Side-chain preferences of a nanobody against a Clostridioides difficile transcriptional regulator

The target is a transcriptional regulator from Clostridioides difficile, possibly a single domain of it. The site is a largely helical surface that mixes charged and hydrophobic side chains. The binder is a nanobody, and residues are numbered sequentially along each chain, with no antibody scheme. All structures here are computed, and every statement about binding is a prediction drawn from a modeled interface.

Target sequence: MNNRIRQLRELKKLTQVDFGEVLGMTKNEIYNLESGRTKIKEKDIKLIISTFKVSETWLREGKGEIFKKGYEDDKKIAEITTLFMKLTPSLQDYALQQIKDLEKLQTLFIKDIRKSLK

Starting nanobody: DVQLQESGGGLVQAGGSLRLSCAASGLILSIIVIGWWRQAPGKEREFVARILDGGITYLADSVKGRFTISIDSAENTLALQMNRLKPEDTAVYYCFAYNGSLYWGQGTQVTVSS

This is the structural model for those sequences.
């Protein structure tokens, strides 16, 4: 688990200082968590999961995907939300409808792929 | 562009209250980490409080029961209600946000006189 906390920080391209600032911890507290000098507490695990949208199964056991579904690229999420907030209310409605239509299209495309593989 | 601007700092007597505000532009506060750190003269920055996803709060033990953190969605602002202030709460209070990148405000001075 301690090595996966370091792996998460490096993947996010955060220093120990910056990672701690997001979590409300000091650099020394982060160092101690990553090195195994302190036992990882349940509150620390829950804090990391909620803050970075990490899969609990991955953090605890190293199994599956690192991030919860849809949270793999938080910079892309940040960009799309920033752009959305700049739109007028009517353009926000239009953009939302386009996203809904794309979701439906993706679902239909997946169904067609499954049929063609049979 | 992302900008964070603190306001509401000042001088207050011990036992008094202050309300700090952080105006955020370029961020949706309900889907990010946003909160407060403070720095007293000659000391390292100290975590105060944060909100995740517009609702999940964490406060430092030293301020629990005295401080409340909240978001005003209509104004897109973060607030810190500070009650029963003590001289040791004297610091520059910084607004911070994380959305995949880290952002800091310029800070607002809070001074608590005995």
């Amino acid at each position: 688990m301690n090595n996966r906390i370091r792996q998460l920080r490096e993947l996010k391209k955060l220093t120990q200082v910056d990672f701690g600032e997001v979590l409300g911890m000091t650099k020394n507290e982060i160092y101690n968590l990553e090195s195994g000098r302190t036992k990882i507490k349940e509150k620390d695990i829950k804090l990391i999961i909620s803050t970075f949208k990490v899969s609990e199964t991955w953090l605890r056991e190293g199994k599956g995907e690192i991030f919860k579904k849809g949270y793999e690229d938080d910079k892309k999420i940040a960009e799309i939300t920033t752009l959305f907030m700049k739109l007028t209310p009517s353009l926000q409605d239009y953009a939302l409808q386009q996203i809904k239509d794309l979701e439906k299209l993706q679902t239909l495309f997946i169904k067609d792929i499954r049929k063609s593989l049979k | 562009d992302v900008q964070l601007q603190e306001s509401g700092g000042g001088l207050v007597q011990a036992g008094g209250s202050l309300r700090l505000s952080c105006a955020a532009s370029g961020l949706i506060l309900s889907i990010i980490v946003i909160g407060w750190w403070r720095q007293a003269p000659g000391k390292e920055r100290e975590f105060v409080a944060r909100i995740l996803d517009g609702g999940i709060t964490y406060l430092a033990d030293s301020v629990k029961g005295r401080f409340t953190i909240s978001i005003d969605s209509a104004e897109n602002t973060l607030a810190l209600q500070m009650n029963r202030l003590k001289p040791e709460d004297t610091a520059v209070y910084y607004c911070f946000a994380y959305n995949g990148s880290l952002y800091w405000g310029q800070g607002t001075q809070v001074t608590v006189s005995s």

Initially, framework residues W37, R45, F47 and W104 gather around target E21 and G24. CDR1 meets target T81 and M85, CDR2 reaches target L47 and S50 to K53, and CDR3 covers target L14, D18, V22 and F52. Each round edits the incumbent, the best design so far, and is compared with it. Edited positions always belong to the binder.

The first round, D53→E + Y98→W, gives a poorer predicted binder. In CDR2, glutamate keeps aspartate's salt bridge to target K53, and in CDR3, tryptophan rests against target L14, V22 and F52 as tyrosine did. Both side chains grow without finding new partners, but the contacts do not explain the decline.

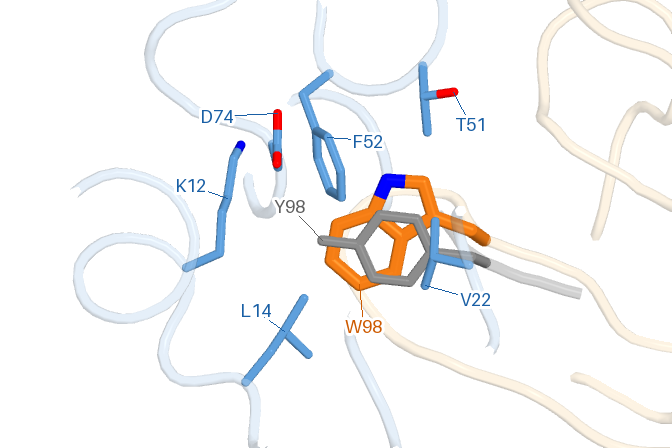
Y98→W beside target L14, V22 and F52, with the old side chain gray, the new one orange and target residues blue. Each close-up shows one of several predicted models, with close polar atoms joined by dashes; some don't hold up in repeat predictions, and the text doesn't count them.

With L52→S + S101→E, predicted binding is improved. The CDR2 leucine lay against target S50 and T51, whereas serine only grazes S50, and binder V33 now meets target T51. In CDR3, position 101 goes from having no stable partner to forming a salt bridge with target K75. The charge pair and a less crowded CDR2 may both help, and both edits enter the incumbent.

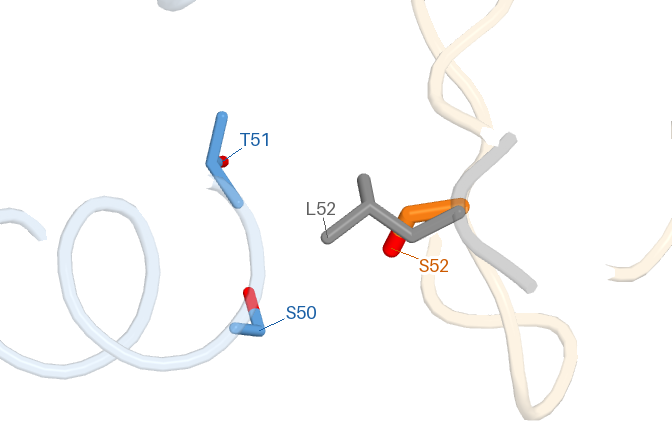
L52→S beside target S50 and T51.

D53→L + Y58→H is predicted to diminish binding sharply. Leucine cannot keep the salt bridge to target K53. Also in CDR2, Y58 hydrogen-bonded to target K43 and leaned on K43 and L47, while histidine merely brushes target L23 and L47. The nanobody moves, and its CDR1 loses hold of target T51, T81 and M85. Removing two polar links together plausibly loosens the interface.

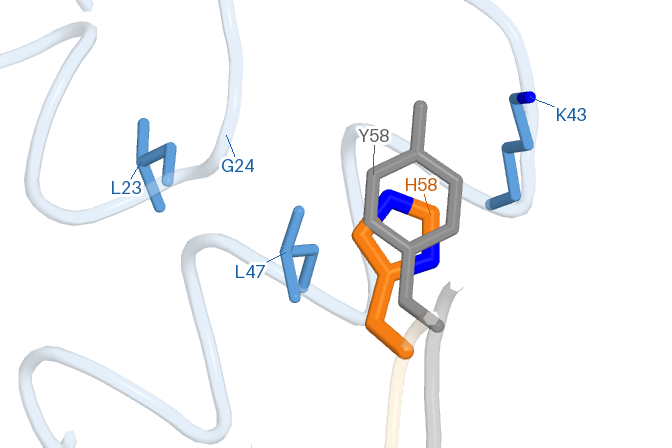
Y58→H among target L23, K43 and L47.

The CDR1 pair V33→L + I34→M is expected to be a much weaker binder. Leucine retains valine's contact with target T51 and adds target V22, while position 34 has no lasting partner in either form. An added contact is thus no guarantee of progress. Crowding or a disturbed nanobody core is possible, though the contacts show neither.

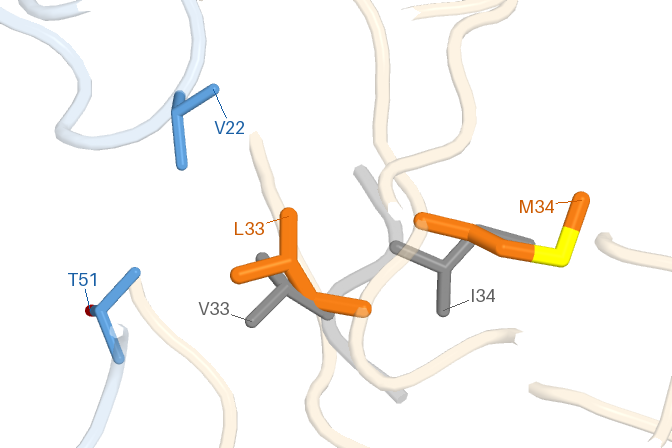
V33→L + I34→M, with target V22 and T51.

L27→R + V33→F + Y58→L is far inferior by the score, and the variant cannot be placed reliably on the target. In the incumbent, CDR1 residue L27 skims target M85, V33 meets target T51, and Y58 engages target K43 and L47. Phenylalanine may be too bulky at 33, and leucine at 58 has no hydroxyl to offer, but the causes cannot be separated.

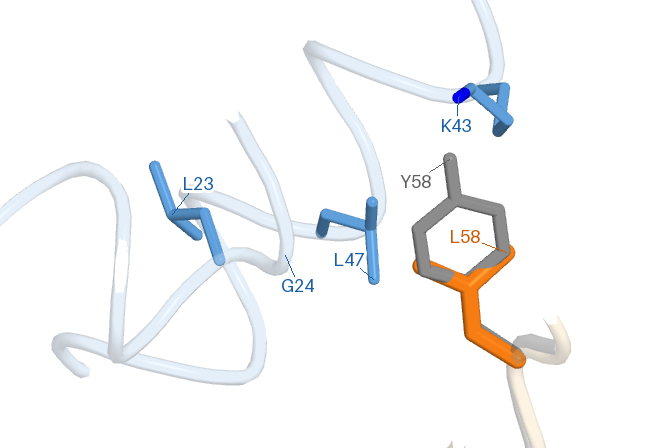
Y58→L near target K43 and L47, with the variant laid onto the earlier design's pose.

For L27→S + Y58→H + Y98→F, predicted binding is reduced. Serine gives up the faint contact with target M85, and histidine trades the hydrogen bond to target K43 for glancing contacts. Phenylalanine preserves the hydrophobic contacts with target L14, V22 and F52. The nanobody is displaced, as in the earlier histidine variant, which casts suspicion on position 58.

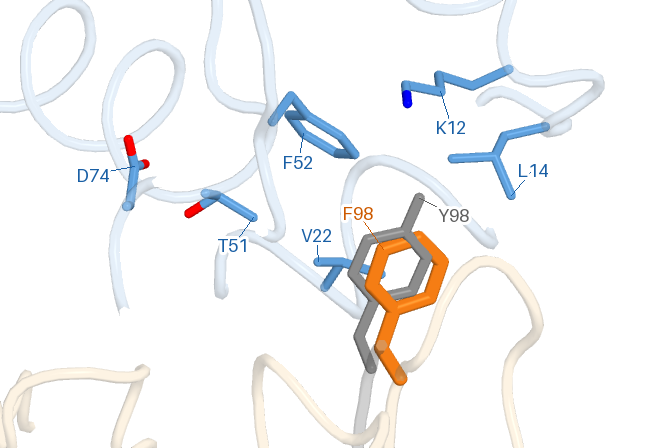
Y98→F beside target L14, V22 and F52.

L27→S + I56→T leaves predicted binding essentially unchanged. Serine exchanges the light touch on target M85 for a hydrogen bond to target T82, and CDR2 position 56 stays clear of the target. CDR1 rearranges, with I28 and V33 losing their partners while L29, S30 and I32 reach target M85, A78 and D74. The loop appears to have comparable ways of lying here, and the incumbent stays.

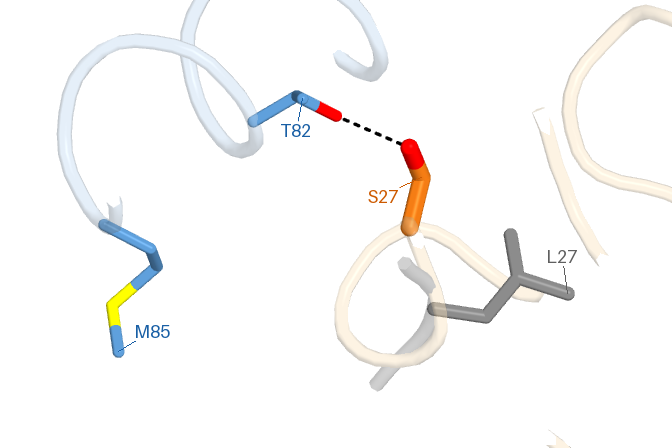
L27→S near target T82 and M85.

V33→M + Y58→A yields a much poorer predicted binder, with no dependable docking arrangement. Methionine lengthens the side chain facing target T51, and alanine removes the ring and hydroxyl that engaged target K43 and L47. All three enlargements of V33 have accompanied steep declines, suggesting limited room, although none is tested alone.

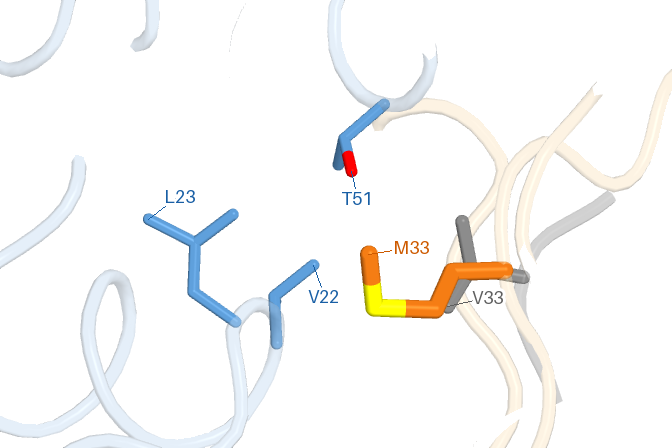
V33→M near target V22 and T51, with the variant laid onto the earlier design's pose.

Under L27→S + F96→Y + L102→F, predicted binding is greatly reduced, and the complex becomes too uncertain to read new contacts from. In the incumbent's CDR3, F96 lightly touches target E21 and V22, and L102 lies against target D18. Since serine at 27 was tolerated before, an extra hydroxyl or ring near this target helix is the likelier difficulty.

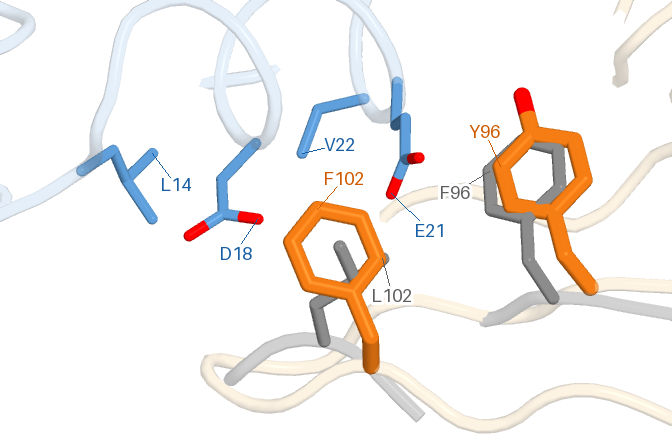
L102→F + F96→Y beside target D18, E21 and V22.

L27→S + L29→S + N99→D is about level with the incumbent by the score and is not retained. S27 loses touch with target M85, while S29 comes just within reach of target T82. In CDR3, position 99 swaps marginal contacts with target D74 and A78 for one with target K75, without forming a salt bridge. Binder I28 releases target T81 and M85 at no evident cost, so those contacts seem dispensable.

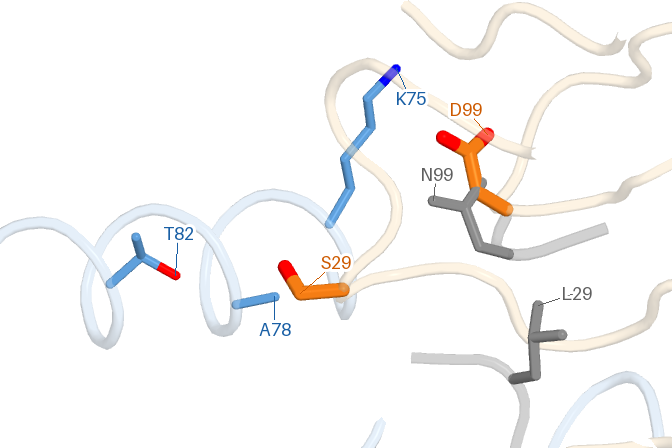
N99→D + L29→S, with target K75, A78 and T82.

L27→R + D53→E + Y58→F is expected to be a weaker binder. Arginine finds no stable partner in place of target M85, and glutamate maintains the bridge to target K53. Phenylalanine still lies against target K43 and L47 but cannot hydrogen-bond. The nanobody repositions, bringing its L29 to target Q106 and T107. The missing hydroxyl may matter, though E53 also appeared in an earlier decline.

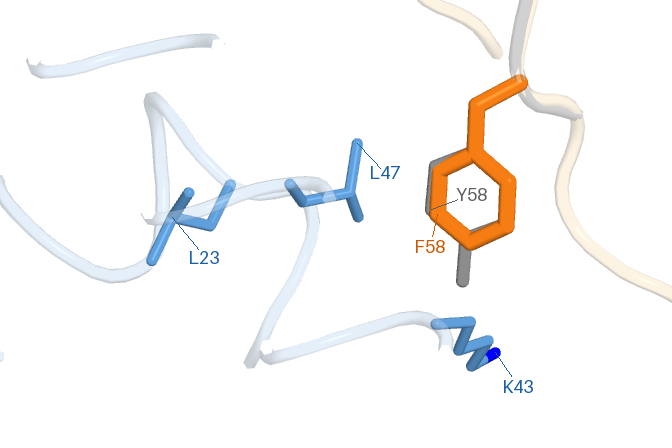
Y58→F near target K43 and L47, with the old binder laid onto the new pose.

By the score, L27→S + S52→L is inferior. Serine at 27 grazes target T82 instead of M85. The restored leucine again covers target S50 and T51, and binder V33 loses T51. Because L27→S featured in two neutral rounds, the result suggests that serine suits position 52 better, despite touching less of the target.

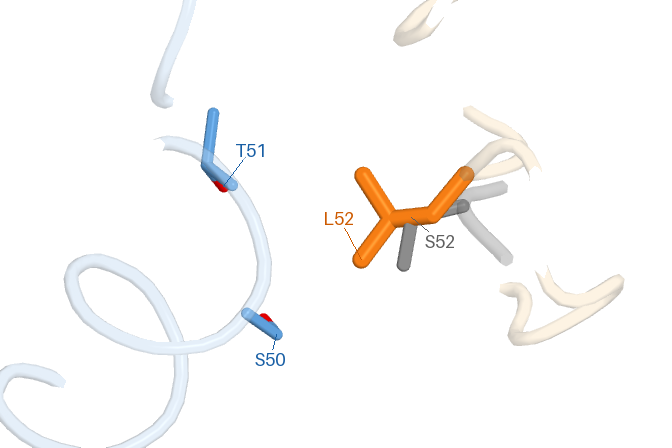
S52→L against target S50 and T51.

Y58→K + G100→A + L102→I is predicted to boost binding. Lysine leaves tyrosine's partners, target K43 and L47, and hydrogen-bonds to the backbone of target L23 and G24, where a helix gives way to a loop. Carbonyls at a helix end generally suit a positive side chain. In CDR3, alanine settles against target D74 and K75, where glycine only skimmed D74, and isoleucine keeps target D18 while adding V22. Binder Y98 loses target L14, and binder I28 loses target T81. The credit cannot be divided, and all three edits pass into the incumbent.

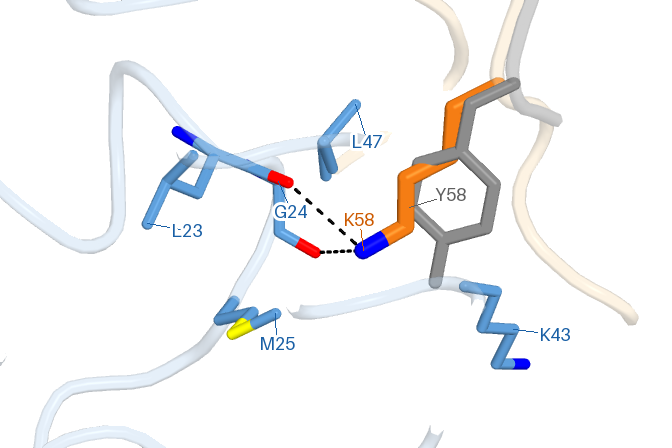
Y58→K among target L23, G24, K43 and L47.

K58→S + N99→F produces a far poorer predicted binder. Serine is too short for lysine's backbone hydrogen bonds and just brushes target L47. Phenylalanine extends asparagine's contact with target A78 to I77, but binder R50 in CDR2 loses its hydrogen bond to the backbone of target V22. The added hydrophobic contact apparently cannot offset these polar losses.

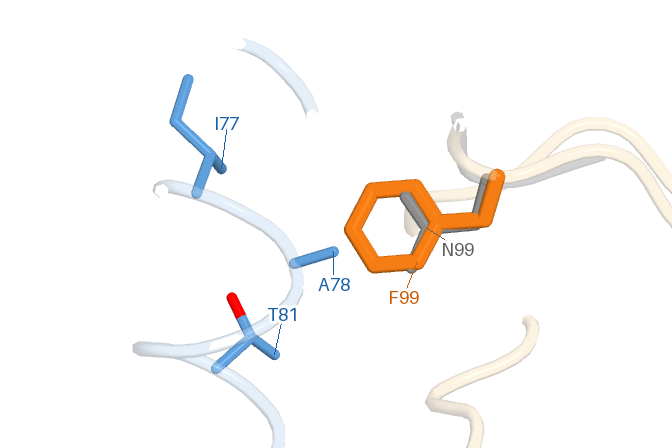
N99→F beside target I77, A78 and T81.

Predicted binding is also heavily reduced by D53→N + K58→H + N99→D. Asparagine turns the salt bridge to target K53 into a hydrogen bond, and histidine forfeits the backbone bonds to target L23 and G24. Aspartate leaves target A78 for a faint contact with Y71, and binder A100 parts from target D74 and K75. As D99 appeared in a neutral round, the lost charges at 53 and 58 are the likelier causes.

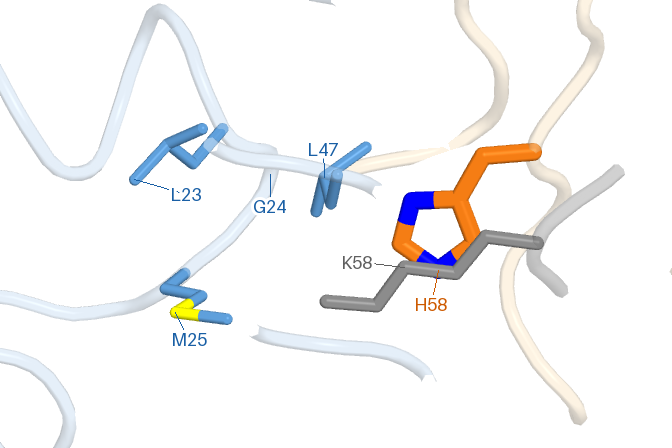
K58→H near target L23, G24 and L47.

R50→W + I102→N is expected to bind much more weakly, and no trustworthy complex emerges. R50 hydrogen-bonds to target T51 and the V22 backbone while resting on target L47, a set of roles that a rigid indole is unlikely to fill. Asparagine, meanwhile, puts a polar group where isoleucine met target D18 and V22.

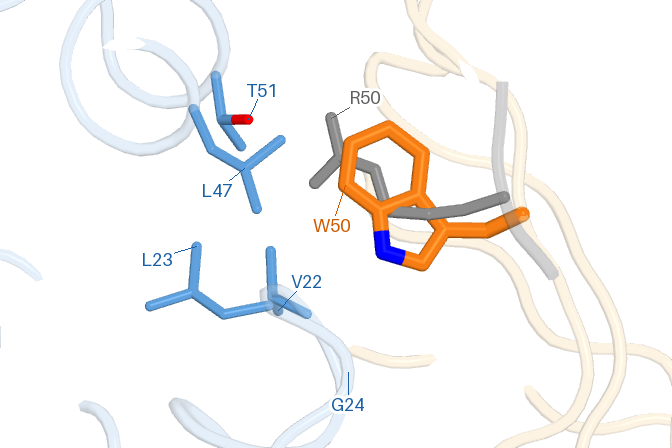
R50→W among target V22, L47 and T51.

G26→Y + Y98→V is markedly inferior by the score, and its placement is unresolved. In CDR1, the G26 backbone hydrogen-bonds to target T82, perhaps in a conformation that favors glycine. Valine at 98 probably lacks the reach of an aromatic ring across target V22 and F52. Either change could be responsible.

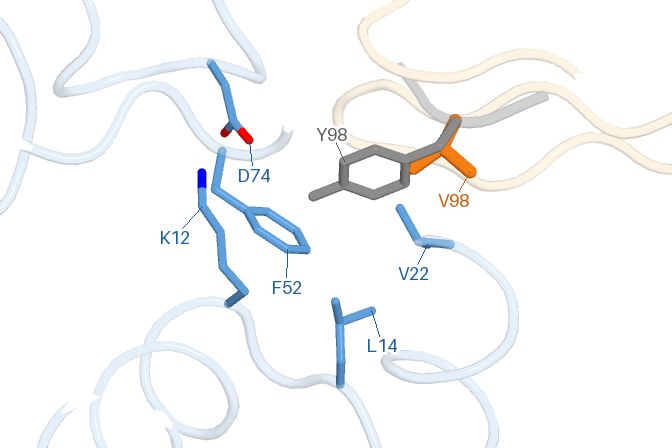
Y98→V near target V22 and F52, with the variant laid onto the earlier design's pose.

R50→L + D53→G + N99→Y is predicted to diminish binding severely, again without a credible docked structure. Leucine cannot make arginine's hydrogen bonds to target V22 and T51, glycine removes the carboxylate paired with target K53, and tyrosine adds bulk beside target A78. Stripping two polar links from CDR2 is a plausible explanation.

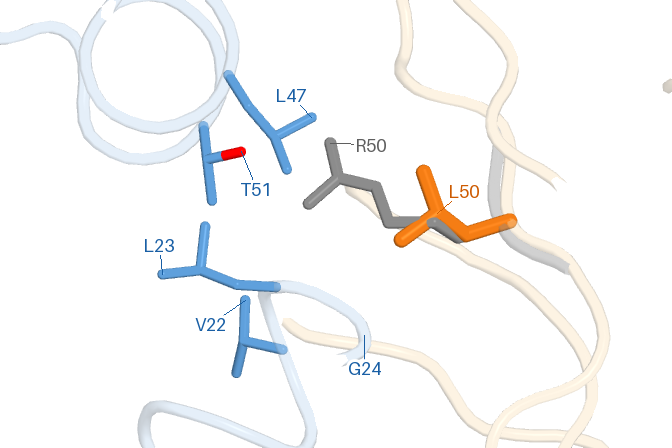
R50→L near target V22, L47 and T51, with the variant laid onto the earlier design's pose.

The best design overall comes from round 13 and carries L52→S + Y58→K + G100→A + S101→E + L102→I. It is a better predicted binder than the starting nanobody, and its interface is modeled with moderate confidence.

Final nanobody: DVQLQESGGGLVQAGGSLRLSCAASGLILSIIVIGWWRQAPGKEREFVARISDGGITKLADSVKGRFTISIDSAENTLALQMNRLKPEDTAVYYCFAYNAEIYWGQGTQVTVSS

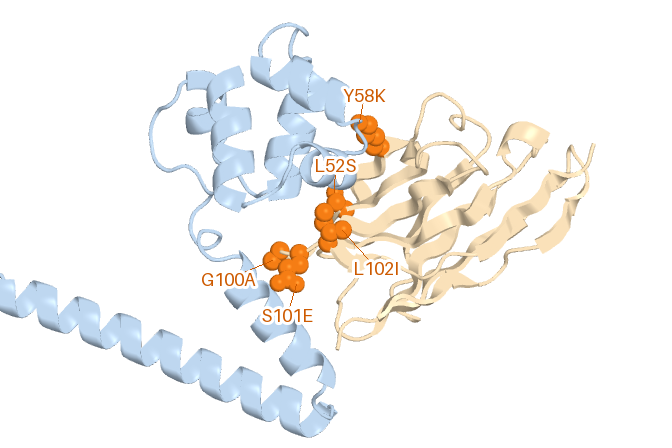
The final complex, with the target pale blue, the binder pale orange and side chains that differ from the start as orange spheres.

The predictions favor a binder that surrounds target E21 to G24 with both polar and hydrophobic groups. Framework W37, R45, F47 and W104 hold this stretch, including a salt bridge from R45 to target E21, though they were never varied. CDR2 does best with arginine at 50 for target V22 and T51, aspartate at 53 for target K53, lysine at 58 for the backbone of target L23 and G24, and a small serine at 52. In CDR3, the favored side chains are aromatic at 96 and 98 around target V22, aliphatic at 102 for target D18 and V22, and small at 100 for target D74 and K75. E101 is retained, although its bridge to target K75 is not among the final contacts.

CDR1 positions 27 and 29 appear to tolerate serine. The predictions disfavor removing the CDR2 charges, enlarging V33, shrinking Y98 to valine, and placing rings at 26, 99 or 102. Since every round combines edits, these preferences remain inferences from groups of changes.